User: The target is a BldC family transcriptional regulator from Micrococcales.

Target sequence: MPQTPHPQLLTSGEVAEIFRVNPRTVRRWAEAGTLSSIRTVGGHFRYDRLEVENLLEGGREEQDPGA

Starting antibody Fv, numbered sequentially along each chain: VH: QVQLPESGPRLVKPSETLSLTCSVSGEPSKRAFITNTWIRQHPGKGLEWIGNIYPFGGTDYSPSLKTRLTISIDTSKNQFYLRLNSATAADTAVYYCARGLTELYFSTNYYSYMTVWGQGTTVTVSS VL: DIVMTQSPLSLPVTPGEPASISCRSSQSLLLSNGSNRLDWYLQKPGQSPQLLIYLESRRASGVPDRFSGSGSGTYFTLKISRVEAEDVGVYYCMQDLNDPETFGQGTKVEIK

Model: Every structure and effect on binding described here comes from computation, not experiment.

User: Is light-chain Arg58Tyr/Asp96Asn harmful or helpful?

Model: Harmful, the predictions suggest. In the starting design, our reference, light-chain Asp96 forms a salt bridge with target Arg20, while light-chain Arg58 grazes target Glu17. Both binder charges disappear, but the mutant has no reliable pose to show which change matters.

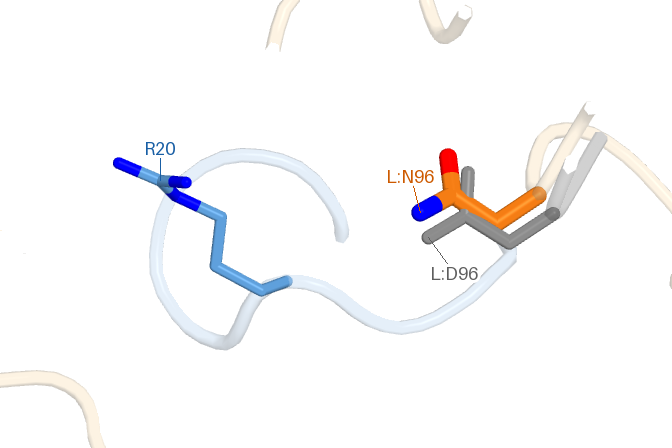
Light-chain Asp96Asn beside target Arg20, with the old side chain gray, the new one orange and the target blue. Only one of the repeated predictions is pictured each time, with dashes for its possible hydrogen bonds; the description keeps to bonds found in a majority of the models.

User: Briefly: heavy-chain Tyr54Arg/Thr102Tyr and binding?

Model: Predicted binding is impaired. Heavy-chain Tyr54 rests against target Val21, Thr25 and Trp29, and heavy-chain Thr102 hydrogen-bonds to the backbone of target Ile18. Arginine may suit that largely nonpolar patch poorly, and tyrosine may be too long to replace threonine, though the new contacts are uncertain.

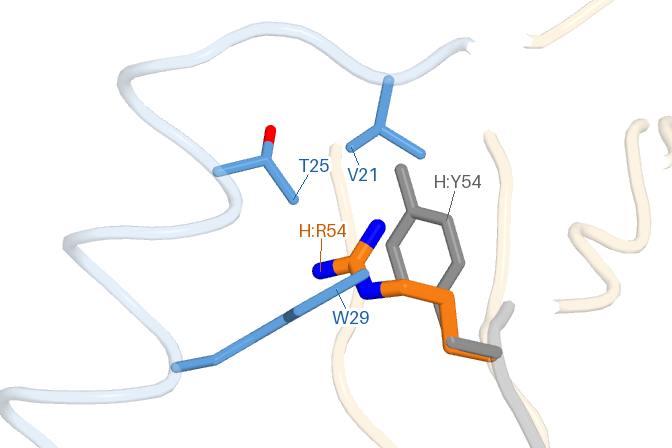
Heavy-chain Tyr54Arg overlaid on the reference pose, with target Val21, Thr25 and Trp29.

User: With heavy-chain Tyr113Met and light-chain Arg37Asp, would the binder hold on more firmly?

Model: No, less firmly, as modelled. Heavy-chain Tyr113 lies against target Arg20. Light-chain Arg37 sits near that same positive charge, so aspartate might look attractive, but it cannot donate the arginine's hydrogen bond to the backbone of target Val21. Without a dependable pose, that explanation stays tentative.

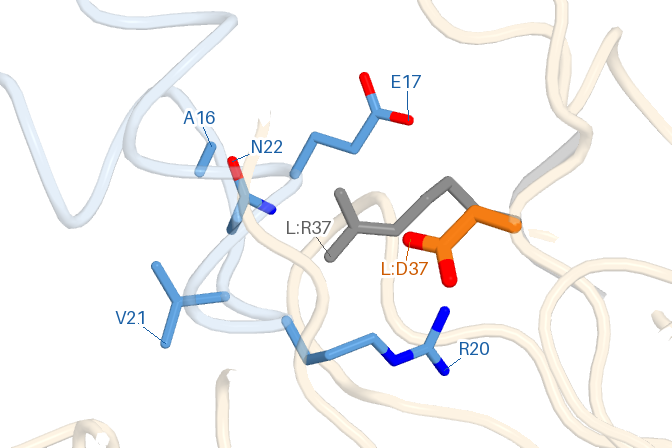
Light-chain Arg37Asp overlaid on the reference pose, with target Ala16, Glu17, Arg20, Val21 and Asn22.

User: What does heavy-chain Tyr54Lys/Phe56Gly do to affinity?

Model: It lowers predicted affinity. Both CDR-H2 rings touch target Trp29, and heavy-chain Phe56 also reaches target Thr34 and Leu55. The mutant cannot be placed confidently, but lysine and glycine probably cover this hydrophobic surface poorly.

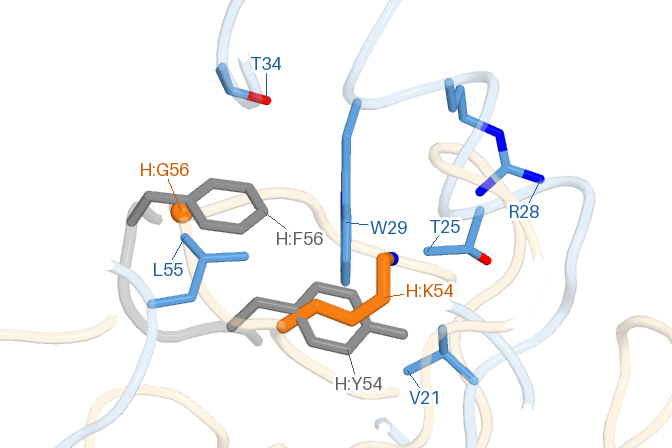
Heavy-chain Tyr54Lys/Phe56Gly overlaid on the reference pose, with target Val21, Thr25, Trp29, Thr34 and Leu55.

User: Does the mutant with heavy-chain Gly100Tyr and light-chain Asp96Tyr lose affinity?

Model: No, it makes a large predicted gain and becomes the reference. Heavy-chain Gly100 has no lasting contact and light-chain Asp96 makes a salt bridge, whereas both new tyrosines pack against target Arg20. Heavy-chain Tyr113 also gains a hydrogen bond to the backbone of target Glu17. Aromatic rings suit arginine's flat, charged end, which may outweigh the lost salt bridge, but neither mutation can take sole credit.

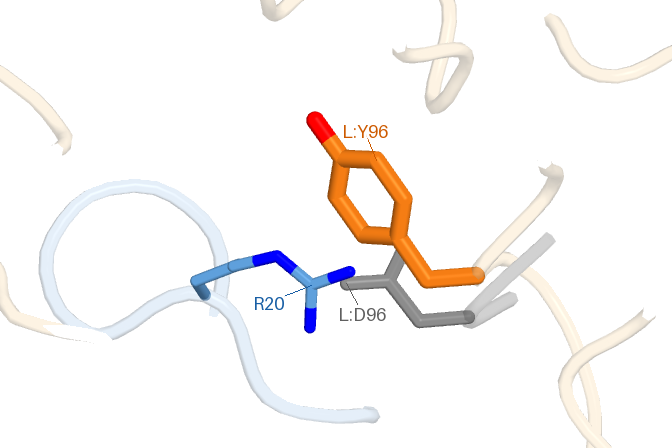
Light-chain Asp96Tyr beside target Arg20.

User: Is heavy-chain Tyr100Gly/Tyr111Phe helpful or harmful?

Model: Harmful, by prediction. Returning to glycine takes a ring away from target Arg20. Heavy-chain Phe111 still touches target Glu17 but loses the tyrosine's hydrogen bond to it and the contact with target Ile18. Either mutation could account for the decline.

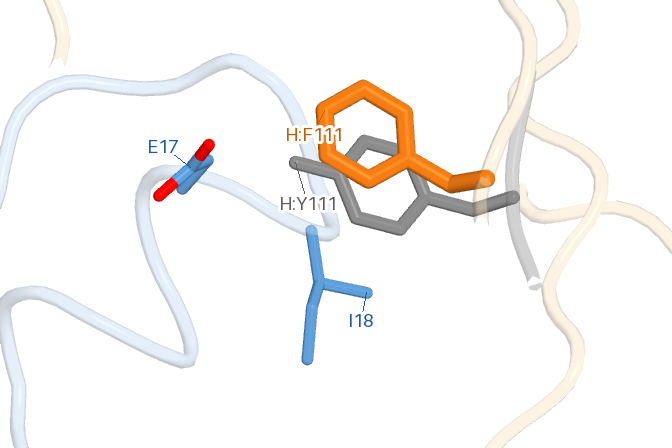
Heavy-chain Tyr111Phe beside target Glu17 and Ile18.

User: In short, light-chain Asn33Leu/Ser35Thr and binding?

Model: Computed binding suffers. Both original CDR-L1 residues hydrogen-bond to target Glu17. Their replacements only lean against it, with leucine also reaching target Glu14, and the pose shifts. This acidic patch seems to prefer well-placed hydrogen-bond donors to packing alone.

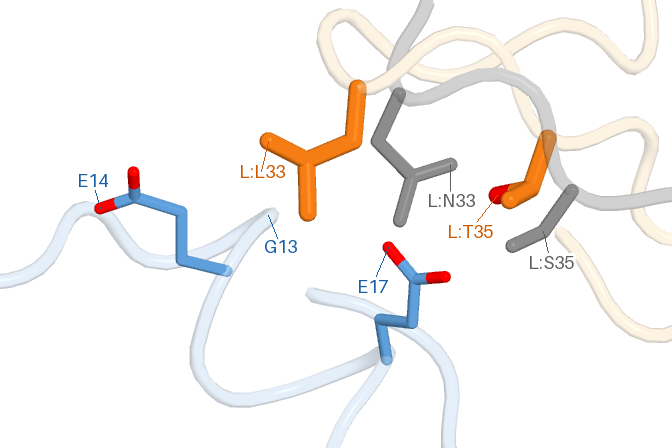
Light-chain Asn33Leu/Ser35Thr beside target Gly13, Glu14 and Glu17.

User: Would heavy-chain Thr102Ile with light-chain Ser35Asn give a firmer hold?

Model: No, a looser one is expected. Isoleucine lacks the hydroxyl that bonds to the backbone of target Ile18, and touches target Arg20 instead. Light-chain Asn35 merely brushes target Glu17, which loses its hydrogen bonds from both this position and heavy-chain Tyr111. These polar losses plausibly add up.

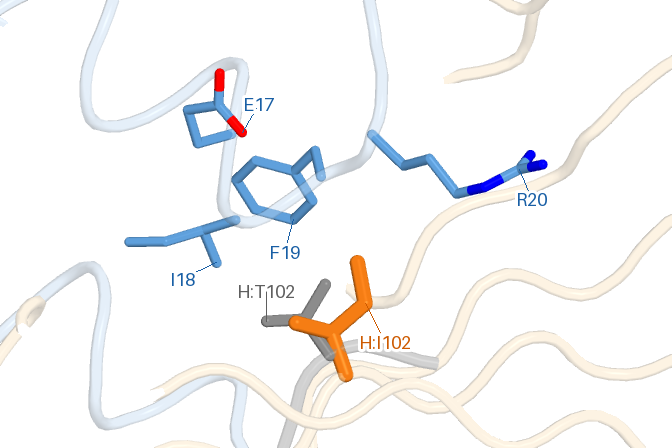
Heavy-chain Thr102Ile beside target Glu17, Ile18, Phe19 and Arg20.

User: How does heavy-chain Lys30Leu/Thr102Val affect affinity?

Model: Modelled affinity falls. Valine matches threonine's shape and packs against target Ile18 and Phe19, but cannot make its hydrogen bond. Heavy-chain Lys30 only skims the target and leucine makes no stable contact, so the missing hydroxyl is the likelier cause, although hydrogen bonds to target Glu17 and Glu53 vanish too.

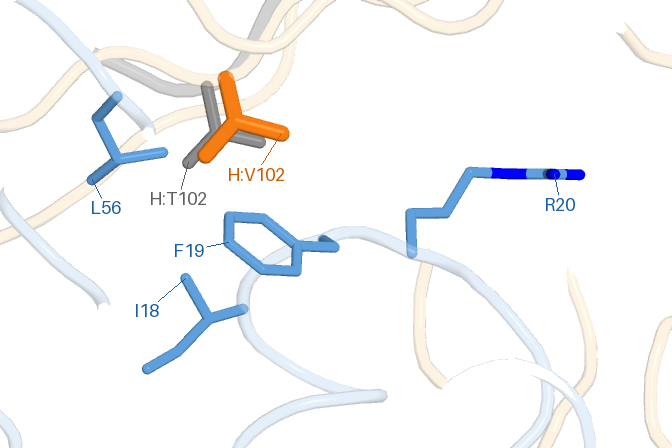
Heavy-chain Thr102Val beside target Ile18, Phe19, Arg20 and Leu56.

User: Does heavy-chain Phe33Val with light-chain Glu101Asp cost affinity?

Model: No, predicted affinity is preserved, and the reference stays. Heavy-chain Phe33 touches target Phe19, Trp29 and Leu55, while valine touches target Ile18 and Phe19. The shorter light-chain Asp101 gives up a salt bridge to target Arg20. New contacts from heavy-chain Pro55 and Phe56 to target Phe19 may compensate.

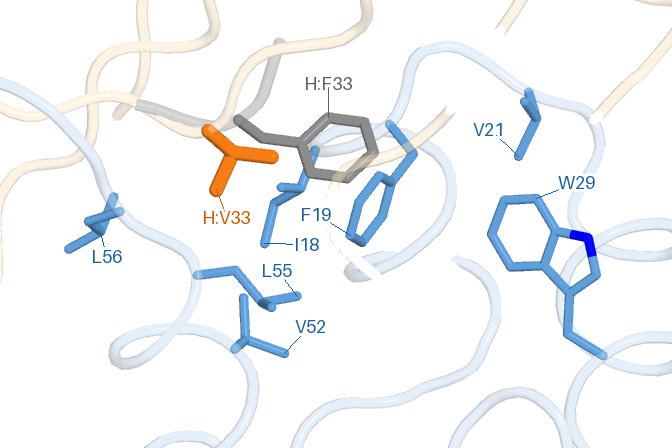
Heavy-chain Phe33Val among target residues including Ile18, Phe19, Trp29 and Leu55.

User: Is heavy-chain Tyr54Gly with light-chain Asp39Asn harmful or helpful?

Model: Very harmful, according to the predictions. Glycine removes the ring covering target Val21, Thr25 and Trp29, while asparagine neutralizes a salt-bridge partner of target Arg20. No trustworthy pose emerges, but weakening two parts of the interface together could explain the large drop.

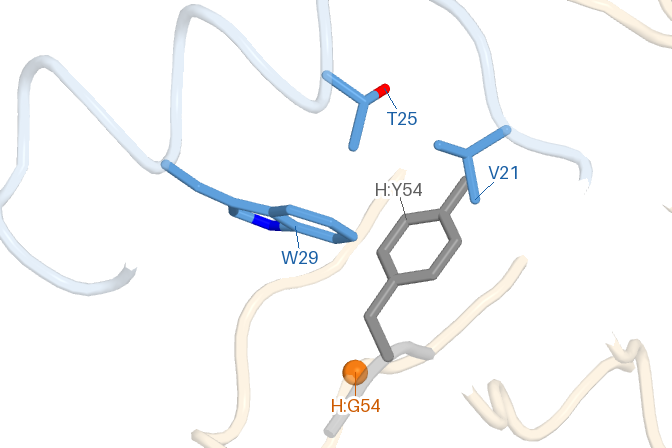
Heavy-chain Tyr54Gly overlaid on the reference pose, with target Val21, Thr25 and Trp29.

User: Briefly: heavy-chain Thr59Ala/Tyr111Lys and binding?

Model: It is predicted to weaken. Alanine loses only a faint contact with target Arg28. Lysine replaces the tyrosine's hydrogen bond to target Glu17 with a salt bridge, but no longer touches target Ile18. A complementary charge apparently fails to make up for lost packing and other contacts.

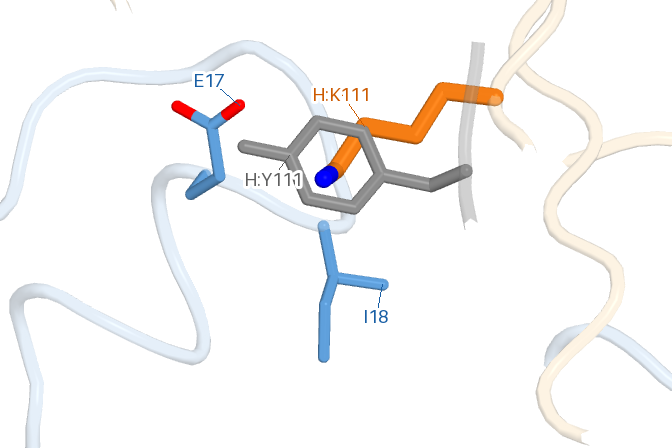
Heavy-chain Tyr111Lys beside target Glu17 and Ile18.

User: With heavy-chain Ser29Asn/Lys30Gly, would the binder grip more firmly?

Model: No, the computed grip is about as firm as before, so the reference stands. Old and new residues alike only graze the target loop around Gly59 and Glu62. Heavy-chain Pro28 loses a backbone hydrogen bond with target Gly59 at no evident cost, suggesting a tolerant edge.

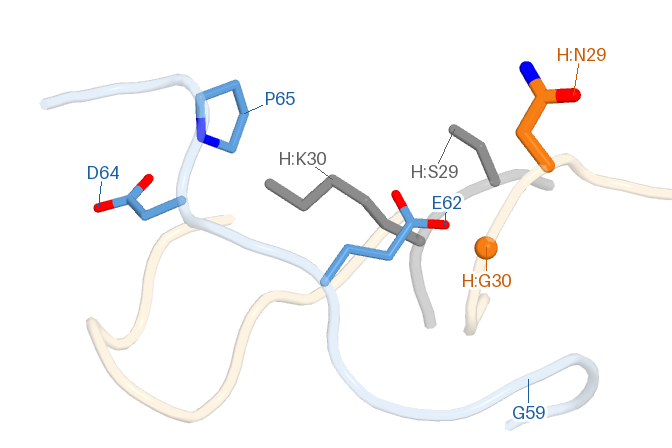
Heavy-chain Ser29Asn/Lys30Gly beside target Gly59, Glu62, Asp64 and Pro65.

User: What do heavy-chain Gly57Leu and light-chain Asn33Thr do to affinity?

Model: They raise predicted affinity, and this mutant becomes the reference. Where glycine makes no lasting contact, heavy-chain Leu57 packs against target Trp29, Thr34 and Leu55, taking over the latter two from heavy-chain Phe56, and its backbone hydrogen-bonds to that tryptophan. Light-chain Thr33 keeps the hydrogen bond to target Glu17 while adding packing there and against target Gly13 and Glu14. Either or both may drive the gain.

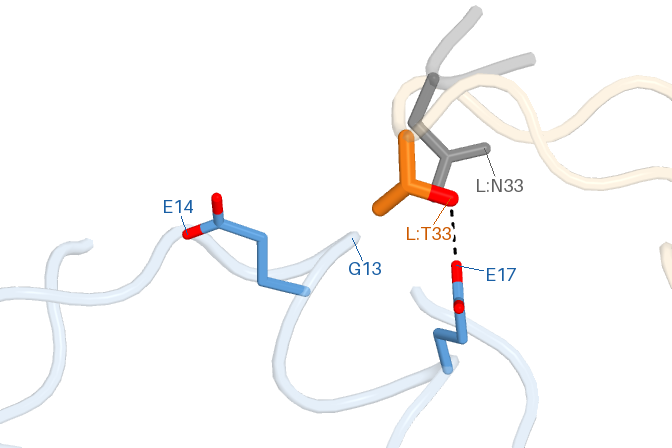
Light-chain Asn33Thr beside target Gly13, Glu14 and Glu17.

User: Does the heavy-chain Thr102Ser/Tyr111Leu mutant lose affinity?

Model: No, modelled affinity holds, and the reference is unchanged. Serine keeps the hydrogen bond to the backbone of target Ile18, supporting the idea that the hydroxyl matters. Leucine loses the tyrosine's hydrogen bond to target Glu17 but packs against target Glu17 and Ile18, so that bond appears dispensable in this setting.

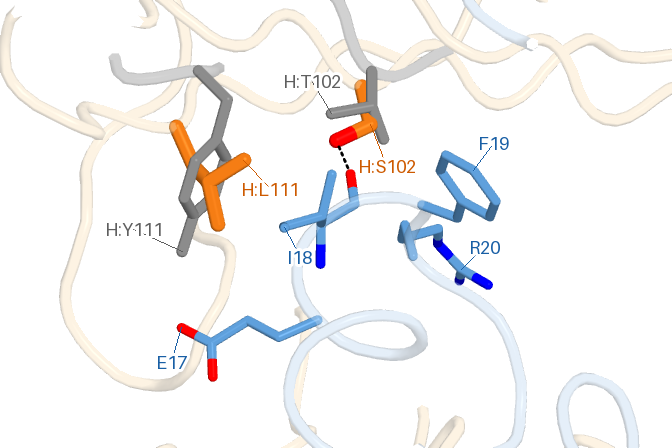
Heavy-chain Thr102Ser/Tyr111Leu beside target Glu17, Ile18, Phe19 and Arg20.

User: Which design comes out best overall?

Model: The one carrying heavy-chain Gly57Leu/Gly100Tyr and light-chain Asn33Thr/Asp96Tyr. It is predicted to bind far better than the starting design, with a confidently modelled interface.

Its sequence: VH: QVQLPESGPRLVKPSETLSLTCSVSGEPSKRAFITNTWIRQHPGKGLEWIGNIYPFLGTDYSPSLKTRLTISIDTSKNQFYLRLNSATAADTAVYYCARYLTELYFSTNYYSYMTVWGQGTTVTVSS VL: DIVMTQSPLSLPVTPGEPASISCRSSQSLLLSTGSNRLDWYLQKPGQSPQLLIYLESRRASGVPDRFSGSGSGTYFTLKISRVEAEDVGVYYCMQYLNDPETFGQGTKVEIK

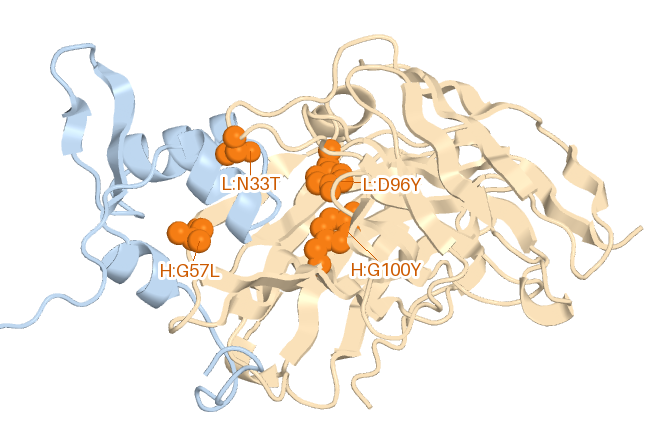
The final complex, with the target pale blue, the binder pale orange and side chains that differ from the start as orange spheres.

User: What does this target want from a binder?

Model: The predictions favor surrounding target Arg20 with aromatic rings, at heavy-chain positions 100 and 113 and light-chain position 96, while keeping acidic light-chain Asp39. Around target Trp29, they favor large aromatic or nonpolar side chains such as heavy-chain Tyr54 and Leu57. Small hydroxyl-bearing residues suit heavy-chain position 102, facing the backbone of target Ile18, and light-chain positions 33 and 35, facing target Glu17. Heavy-chain position 111 accepts tyrosine or leucine, and heavy-chain positions 29 and 30 seem to contribute little.

Because the mutations come in pairs, each single-position preference is an inference. With that caution, the predictions argue against a positive charge or glycine at heavy-chain position 54, lysine or phenylalanine at heavy-chain position 111, and an acid in place of light-chain Arg37. They also disfavor trading the small hydrogen-bonding side chains for ones that only pack.